Target, a DUF86 domain-containing protein from a Thermoprotei archaeon: MGVLTSLAGSVEENVKGLEKLLETRGVEGVFTDFIAYNAALHMLQTCVQALIDMAFRVLSSLGEKPPDSYGEAAEALFRLGVLCRESRDKLKSMIGFRNILIHRYLELDHELLREILADKKFRDALKIAKEILEYAYQNGIDP

Starting nanobody, numbered sequentially along the chain: EVQLVESGGGLVQAGGSLRLSCVASGITSDSIDMAWYRQPPGNERDWVATIIFGSIYYADSVKGRFTVSRDNAKNTLYLQMNSLEPEDTATYYCWDNVNEIWGQGTLVTVSS

This is the structural model for those sequences.
Amino acid sequence: MGVLTSLAGSVEENVKGLEKLLETRGVEGVFTDFIAYNAALHMLQTCVQALIDMAFRVLSSLGEKPPDSYGEAAEALFRLGVLCRESRDKLKSMIGFRNILIHRYLELDHELLREILADKKFRDALKIAKEILEYAYQNGIDP
Amino acid sequence: EVQLVESGGGLVQAGGSLRLSCVASGITSDSIDMAWYRQPPGNERDWVATIIFGSIYYADSVKGRFTVSRDNAKNTLYLQMNSLEPEDTATYYCWDNVNEIWGQGTLVTVSS
Repeated sequence: MGVLTSLAGSVEENVKGLEKLLETRGVEGVFTDFIAYNAALHMLQTCVQALIDMAFRVLSSLGEKPPDSYGEAAEALFRLGVLCRESRDKLKSMIGFRNILIHRYLELDHELLREILADKKFRDALKIAKEILEYAYQNGIDP
Repeated sequence: EVQLVESGGGLVQAGGSLRLSCVASGITSDSIDMAWYRQPPGNERDWVATIIFGSIYYADSVKGRFTVSRDNAKNTLYLQMNSLEPEDTATYYCWDNVNEIWGQGTLVTVSS
């Protein structure tokens, strides 16, 4: 099993975990339980990190210079035709969300997490992972 | 490289208005995930407003009084501040969520 396939599997597993969490607790139920809240954040952050790792793996396989930032990695994937414009924008927002969590402004963190869960924005991670895998397959990059 | 420069700060009386600008250079994308934060004198930095996932989020303390907008042609993020209160006195910073880059800040002083 290749590295890209393993990382995409991690995205899928965590998206399924988030869907199960919502099925059992609902969006508001996540905020009333310390364990559920932290599990949701962890699964979201794991998805984002897996996508970043996939991006770096593809860029390395293409002989690209290592990006100076996670945002630059998303831009490079778009420039090279790995991601469509919409997926590039969503990946950048996911990176931004991860960075916002580091600052620990609880009001903002809660507003964002609520929207991500309510609108199931975390499902976009599957689409992004799929685009990266399809590119790797079509371009002879070992998944 | 992305660089952010804020402007438009100054002294204003309570009840007044100001519009802050944040000019971004080095942006190579039409993505505009950015934020406004403020740091009151002698206090920690507080969140004001954020554009992310195609939406705009506001802190409860500024909802209805502050409005974020963006001019993509000028790569400029705006913060329209109305009904200013002395508690809004702070250095205001713009922040690029994705690249983790802060501007230098612009001081807003709201006098009684």

The site was mostly helical. The binder's CDR1 lay near target E75, R85, R88, D89 and S93, CDR2 covered a largely nonpolar patch around target M94, F97, L112 and I116, and CDR3 ran along target K92 to H103. All structures and effects on binding were a prediction model's estimates, and none was measured.

The first candidate, D30G with F53M and V98Y, greatly underperformed in silico. In the parent sequence, binder D30 formed salt bridges with target R85 and R88, F53 rested against target M94, F97 and I116, and V98 met target K92. No reliable binding pose emerged, so the damage could not be traced to one replacement.

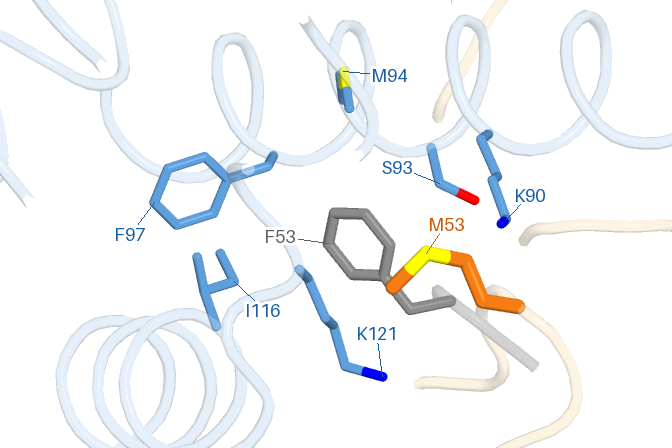
F53M, laid onto the earlier pose near target M94, F97 and I116, with the old side chain gray, the new one orange and target residues blue. Each close-up shows one of several predicted models, with close polar atoms joined by dashes; the description keeps to bonds found in a majority of the models.

With D30E, V98N and N99S, predicted affinity was far lower. The candidate kept the CDR1 charge on a longer side chain, made the valine beside target K92 polar, and shortened a residue that grazed target S69 and G71. The model could not place it with confidence.

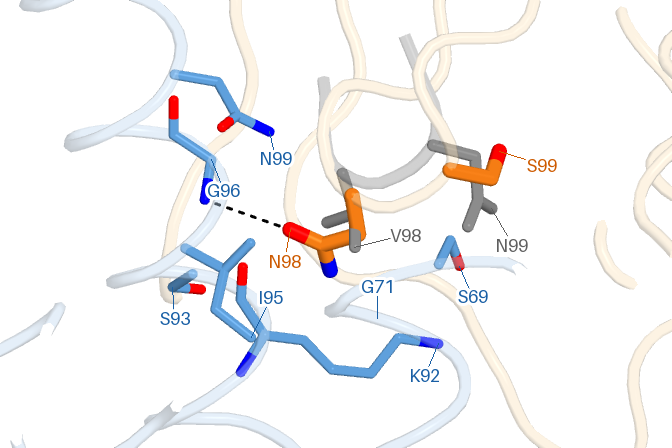
V98N and N99S, with target S69, G71, K92 and N99.

The combination of S29R, D33G and Y57W was computed to be highly unfavorable, and its pose was uncertain. Binder S29 and D33 had hydrogen-bonded to target E75 and S93, respectively, while Y57 had lain against target L112 and E115. Glycine offers no side chain to S93, and the larger residues may have fitted poorly.

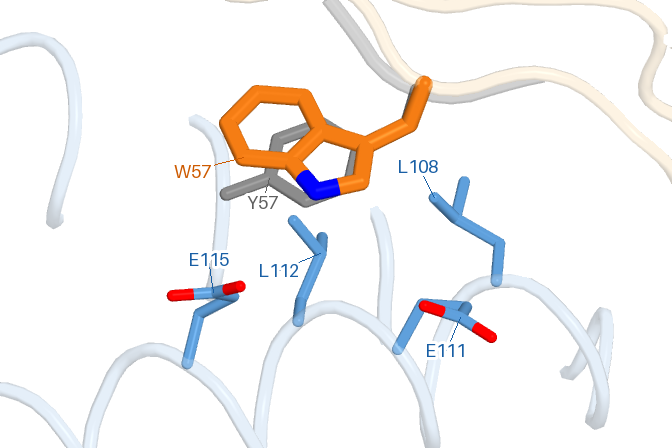
Y57W, laid onto the earlier pose beside target L108, E111, L112 and E115.

Predicted binding was stronger with D33N and N97L. Binder N33 kept the hydrogen bond to target S93 without carrying a charge. L97 retained the backbone hydrogen bond to target N99 and added packing against target G96 and I100, a nonpolar surface that plausibly suits leucine better than asparagine. Elsewhere, framework Y37 traded target Y105 for a hydrogen bond to target E107, and binder S29 released target E75. Neither replacement could be credited alone, and both entered the parent sequence.

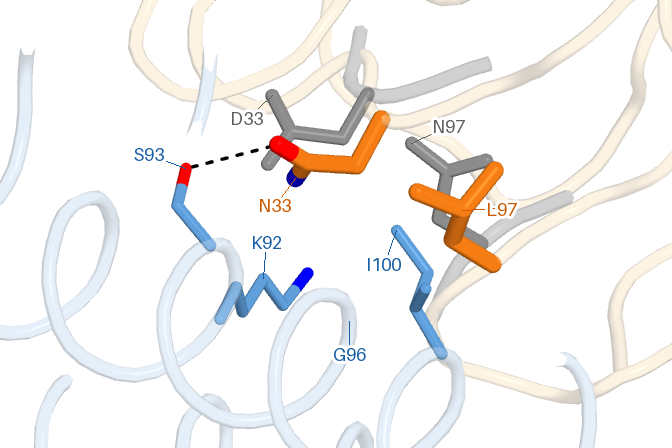
N97L and D33N, with target K92, S93, G96 and I100.

A candidate bearing D30A, F53D and Y57F had much lower predicted affinity and no dependable pose. Alanine could not pair with target R85, and phenylalanine lacked the hydroxyl with which Y57 could now hydrogen-bond to target E115. Aspartate at 53 would bring a charge against target M94, F97 and I116, probably a costly mismatch.

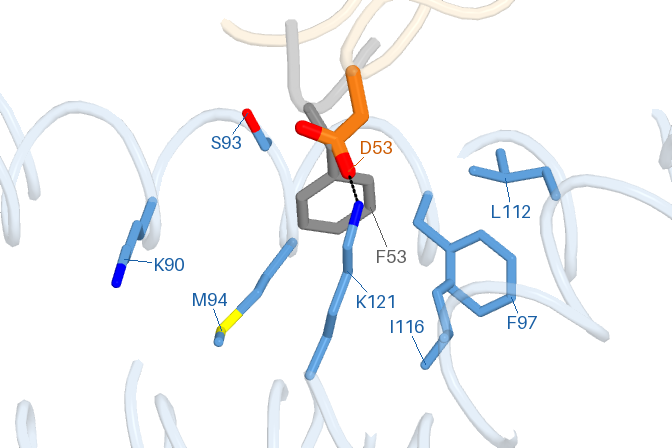
F53D, with target M94, F97, I116 and K121.

Y57M with Y58F underperformed by a wide margin in silico. Binder M57 touched target D109 and L112 but gave up the tyrosine's contacts with target E111 and E115, although binder S55 picked up a hydrogen bond to E115. Position 58 lost its faint contact with target D109, as did framework W47 its packing there. Removing both hydroxyls may have left CDR2 ill suited to this acidic edge.

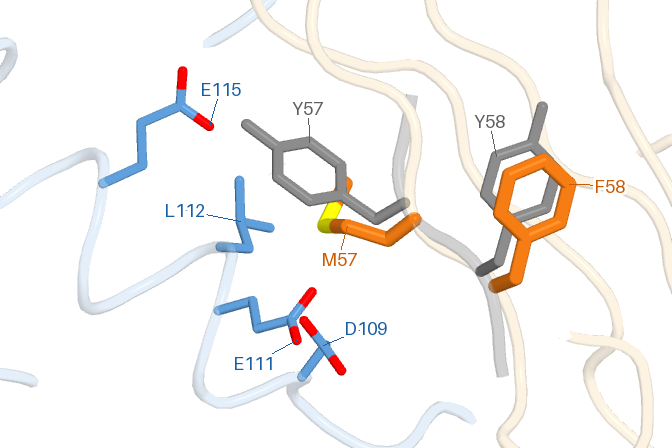
Y57M and Y58F, with target D109, E111, L112 and E115.

For D30N with Y57S, predicted binding was weaker. Neutral N30 only brushed target R85, where aspartate had made a salt bridge. S57 hydrogen-bonded to target D109 but no longer packed against target E111, L112 or E115. Either loss could have contributed.

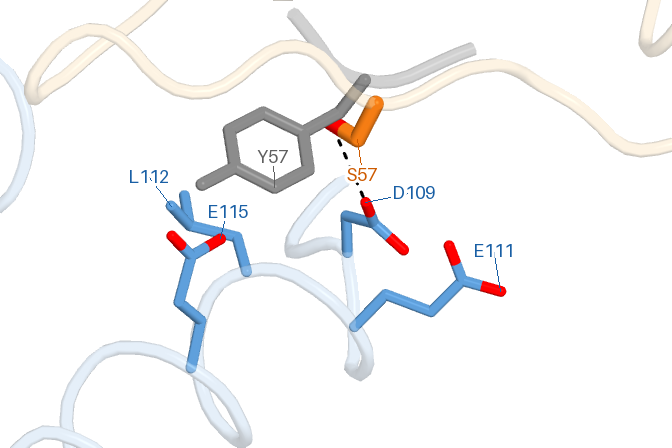
Y57S, with target D109, E111, L112 and E115.

Together, D30L, Y58D and E100F were computed to be very unfavorable, with no trustworthy pose. Leucine removed the charge facing target R85, D58 put an acid near target D109, and phenylalanine replaced a glutamate lying against polar target N99 and H103. Each was a possible liability.

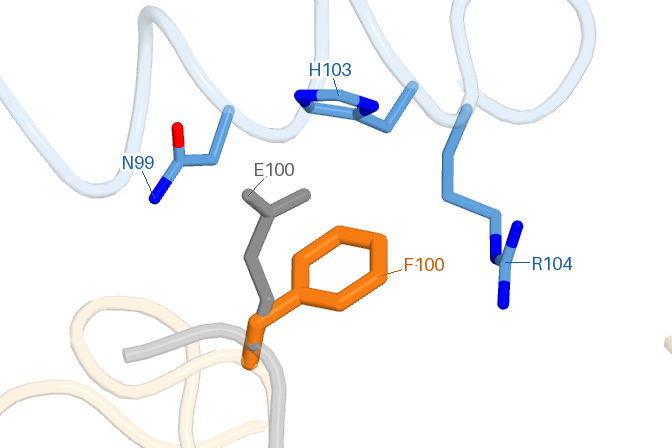
E100F, with target N99, H103 and R104.

Predicted affinity was much lower for N33G, S55R and V98T. R55 gained a salt bridge with target E115, and T98 hydrogen-bonded to the backbone of target K92 while touching target I95. However, G33 lost hold of target S93, and the bonds from binder D30 to target R85 and binder Y37 to target E107 disappeared. The new contacts apparently could not offset these losses.

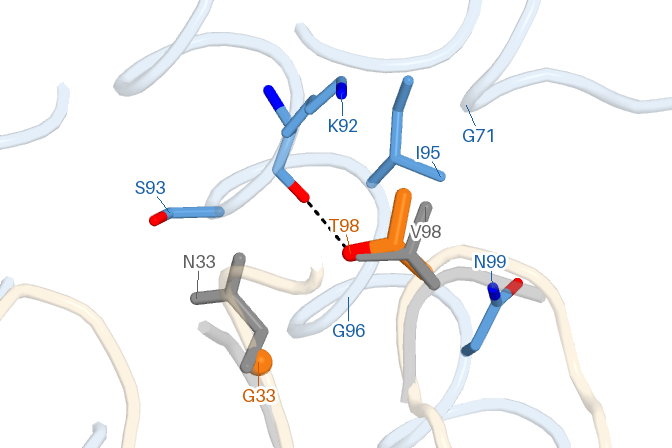
V98T and N33G, with target K92, S93, I95 and G96.

S31D with Y57T left predicted binding about the same. Binder S31 had packed against target D89, whereas D31 placed a like charge beside it. T57 still packed against target E111 and L112, while binder S55 supplied a hydrogen bond to target E115 and framework K63 formed a salt bridge with E111, perhaps compensating for the missing ring. The parent sequence was retained.

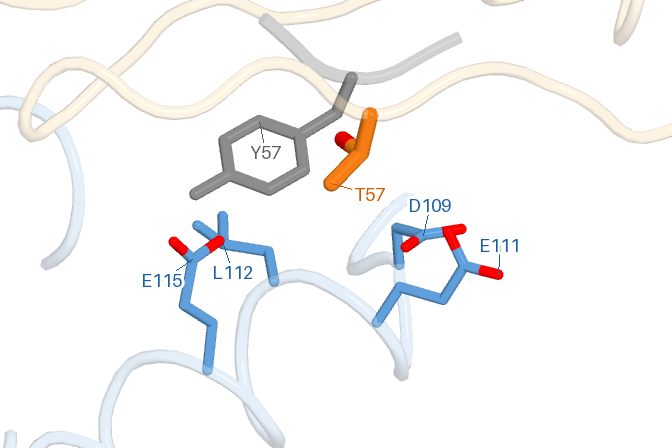
Y57T, with target D109, E111, L112 and E115.

The F53Y and Y57H candidate performed on a par with the parent sequence in silico. Y53 stayed against target M94, I116 and K121, though it lost target F97 and L112. H57 hydrogen-bonded to target D109 and E115 and kept the packing on E111 and L112. Similar rings seemed tolerable here, but neither was carried forward.

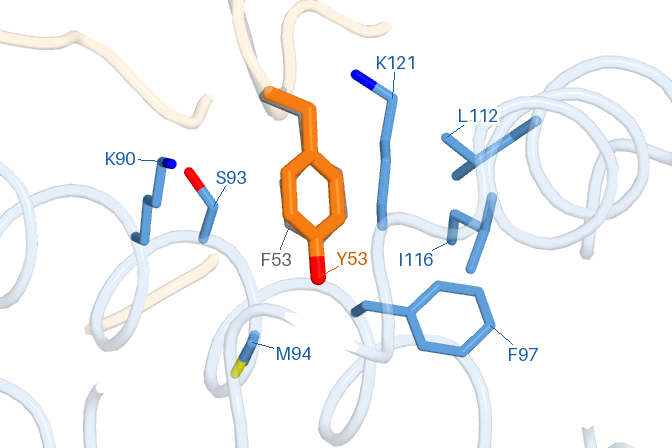
F53Y, with target M94, F97, L112, I116 and K121.

Pairing Y57T with N99D was computed to be roughly neutral. This time T57 packed only against target D109, with binder S55 again bonding to target E115. Binder D99 kept the asparagine's hydrogen bond to target S69 and added one to the backbone of target G71. A gain in CDR3 may have balanced a loss in CDR2, and the parent sequence stood.

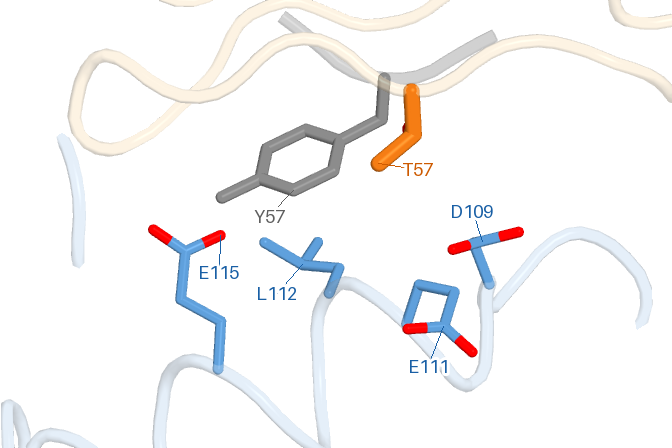
Y57T, with target D109, E111, L112 and E115.

T28Q with S31W underperformed in silico. Binder T28 had skimmed target E75 and S31 had met target D89, but neither larger side chain found a lasting contact. Binder D30 also lost target R85, and Y37 lost target E107, suggesting that the added bulk shifted the binder.

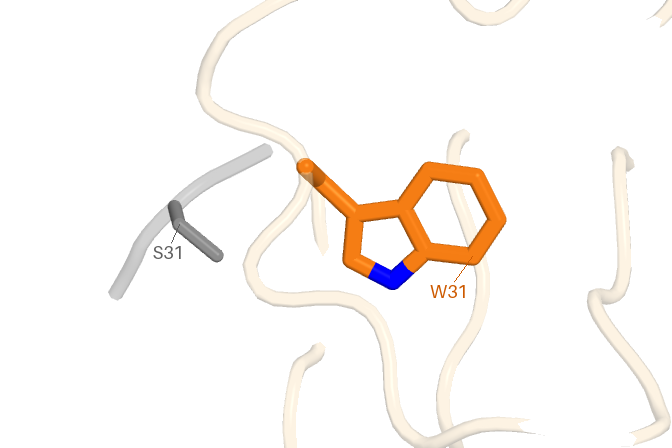
S31W, with the old binder laid onto the new pose and no target residue close enough to draw.

Far weaker binding was predicted for N33F with Y57N, which could not be confidently positioned. Phenylalanine could not reproduce the side-chain hydrogen bond to target S93, and asparagine offered less surface to target L112 than tyrosine had. Since the small threonine had been tolerated at 57, position 33 was the likelier cause.

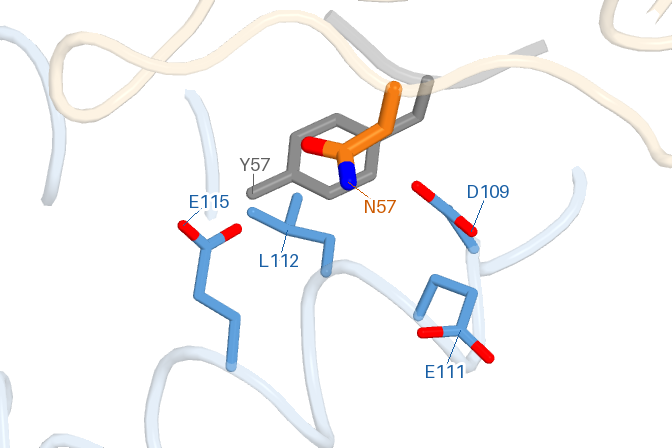
Y57N, with target D109, E111, L112 and E115.

With S31D, I32L and N99D, predicted affinity was higher. Binder D99 again hydrogen-bonded to target S69 and the G71 backbone, whose amide is a natural partner for a carboxylate, and it now packed against S69. Binder V98 gained target I95. D31 sat near the like charge of target D89, and position 32 made no steady contact before or after. The CDR3 contacts offered the clearest explanation, although no replacement was isolated and both aspartates had appeared in neutral candidates containing Y57T. All three were kept.

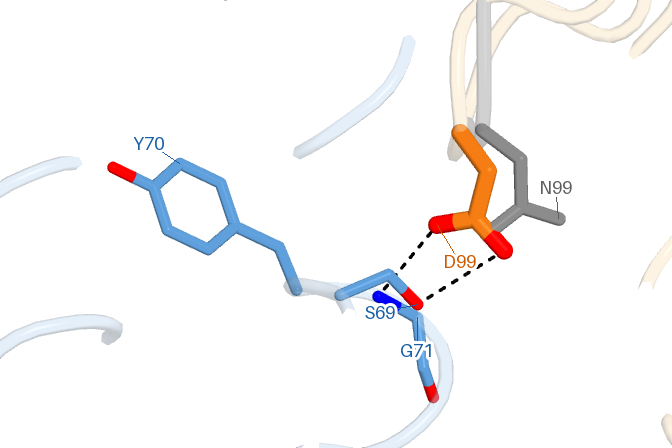
N99D, with target S69, Y70 and G71.

This candidate was the best overall. Carrying S31D, I32L, D33N, N97L and N99D, it far outperformed the starting nanobody in silico and had a confidently predicted interface.

Final sequence: EVQLVESGGGLVQAGGSLRLSCVASGITSDDLNMAWYRQPPGNERDWVATIIFGSIYYADSVKGRFTVSRDNAKNTLYLQMNSLEPEDTATYYCWDLVDEIWGQGTLVTVSS

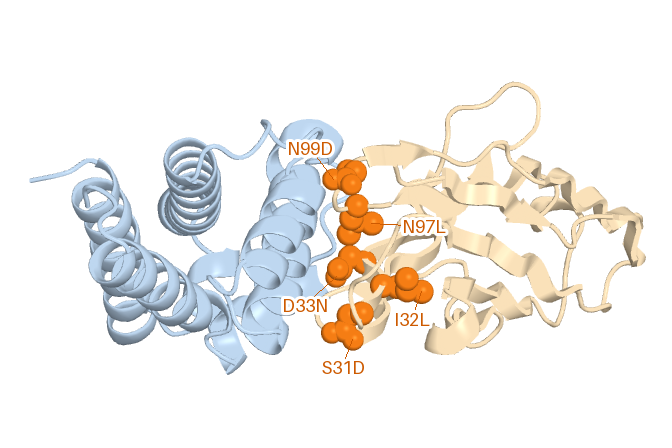
The final complex, with the target pale blue, the binder pale orange and side chains that differ from the start as orange spheres.

For this target, the predictions favored a nonpolar center with polar contacts around it. Binder I52 and an aromatic residue at 53 covered the patch around target M94, F97 and I116. Leucine at 97 met target G96 and I100, and valine at 98 met target K92 and I95, both with backbone bonds to target N99. Around them, the favored residues were aspartate at 30 for target R85, a compact hydrogen-bonding side chain at 33 for target S93, and aspartate at 99 for target S69 and G71. Binder Y37 and E100 added hydrogen bonds to target E107 and H103, respectively. Position 57 accepted tyrosine, histidine or threonine beside target L112 and its acidic neighbors.

The predictions argued against replacing binder D30, putting glycine or a bulky ring at 33, placing a charge at 53, or adding bulk at 28 and 31. Because every candidate combined replacements, these preferences remained inferences.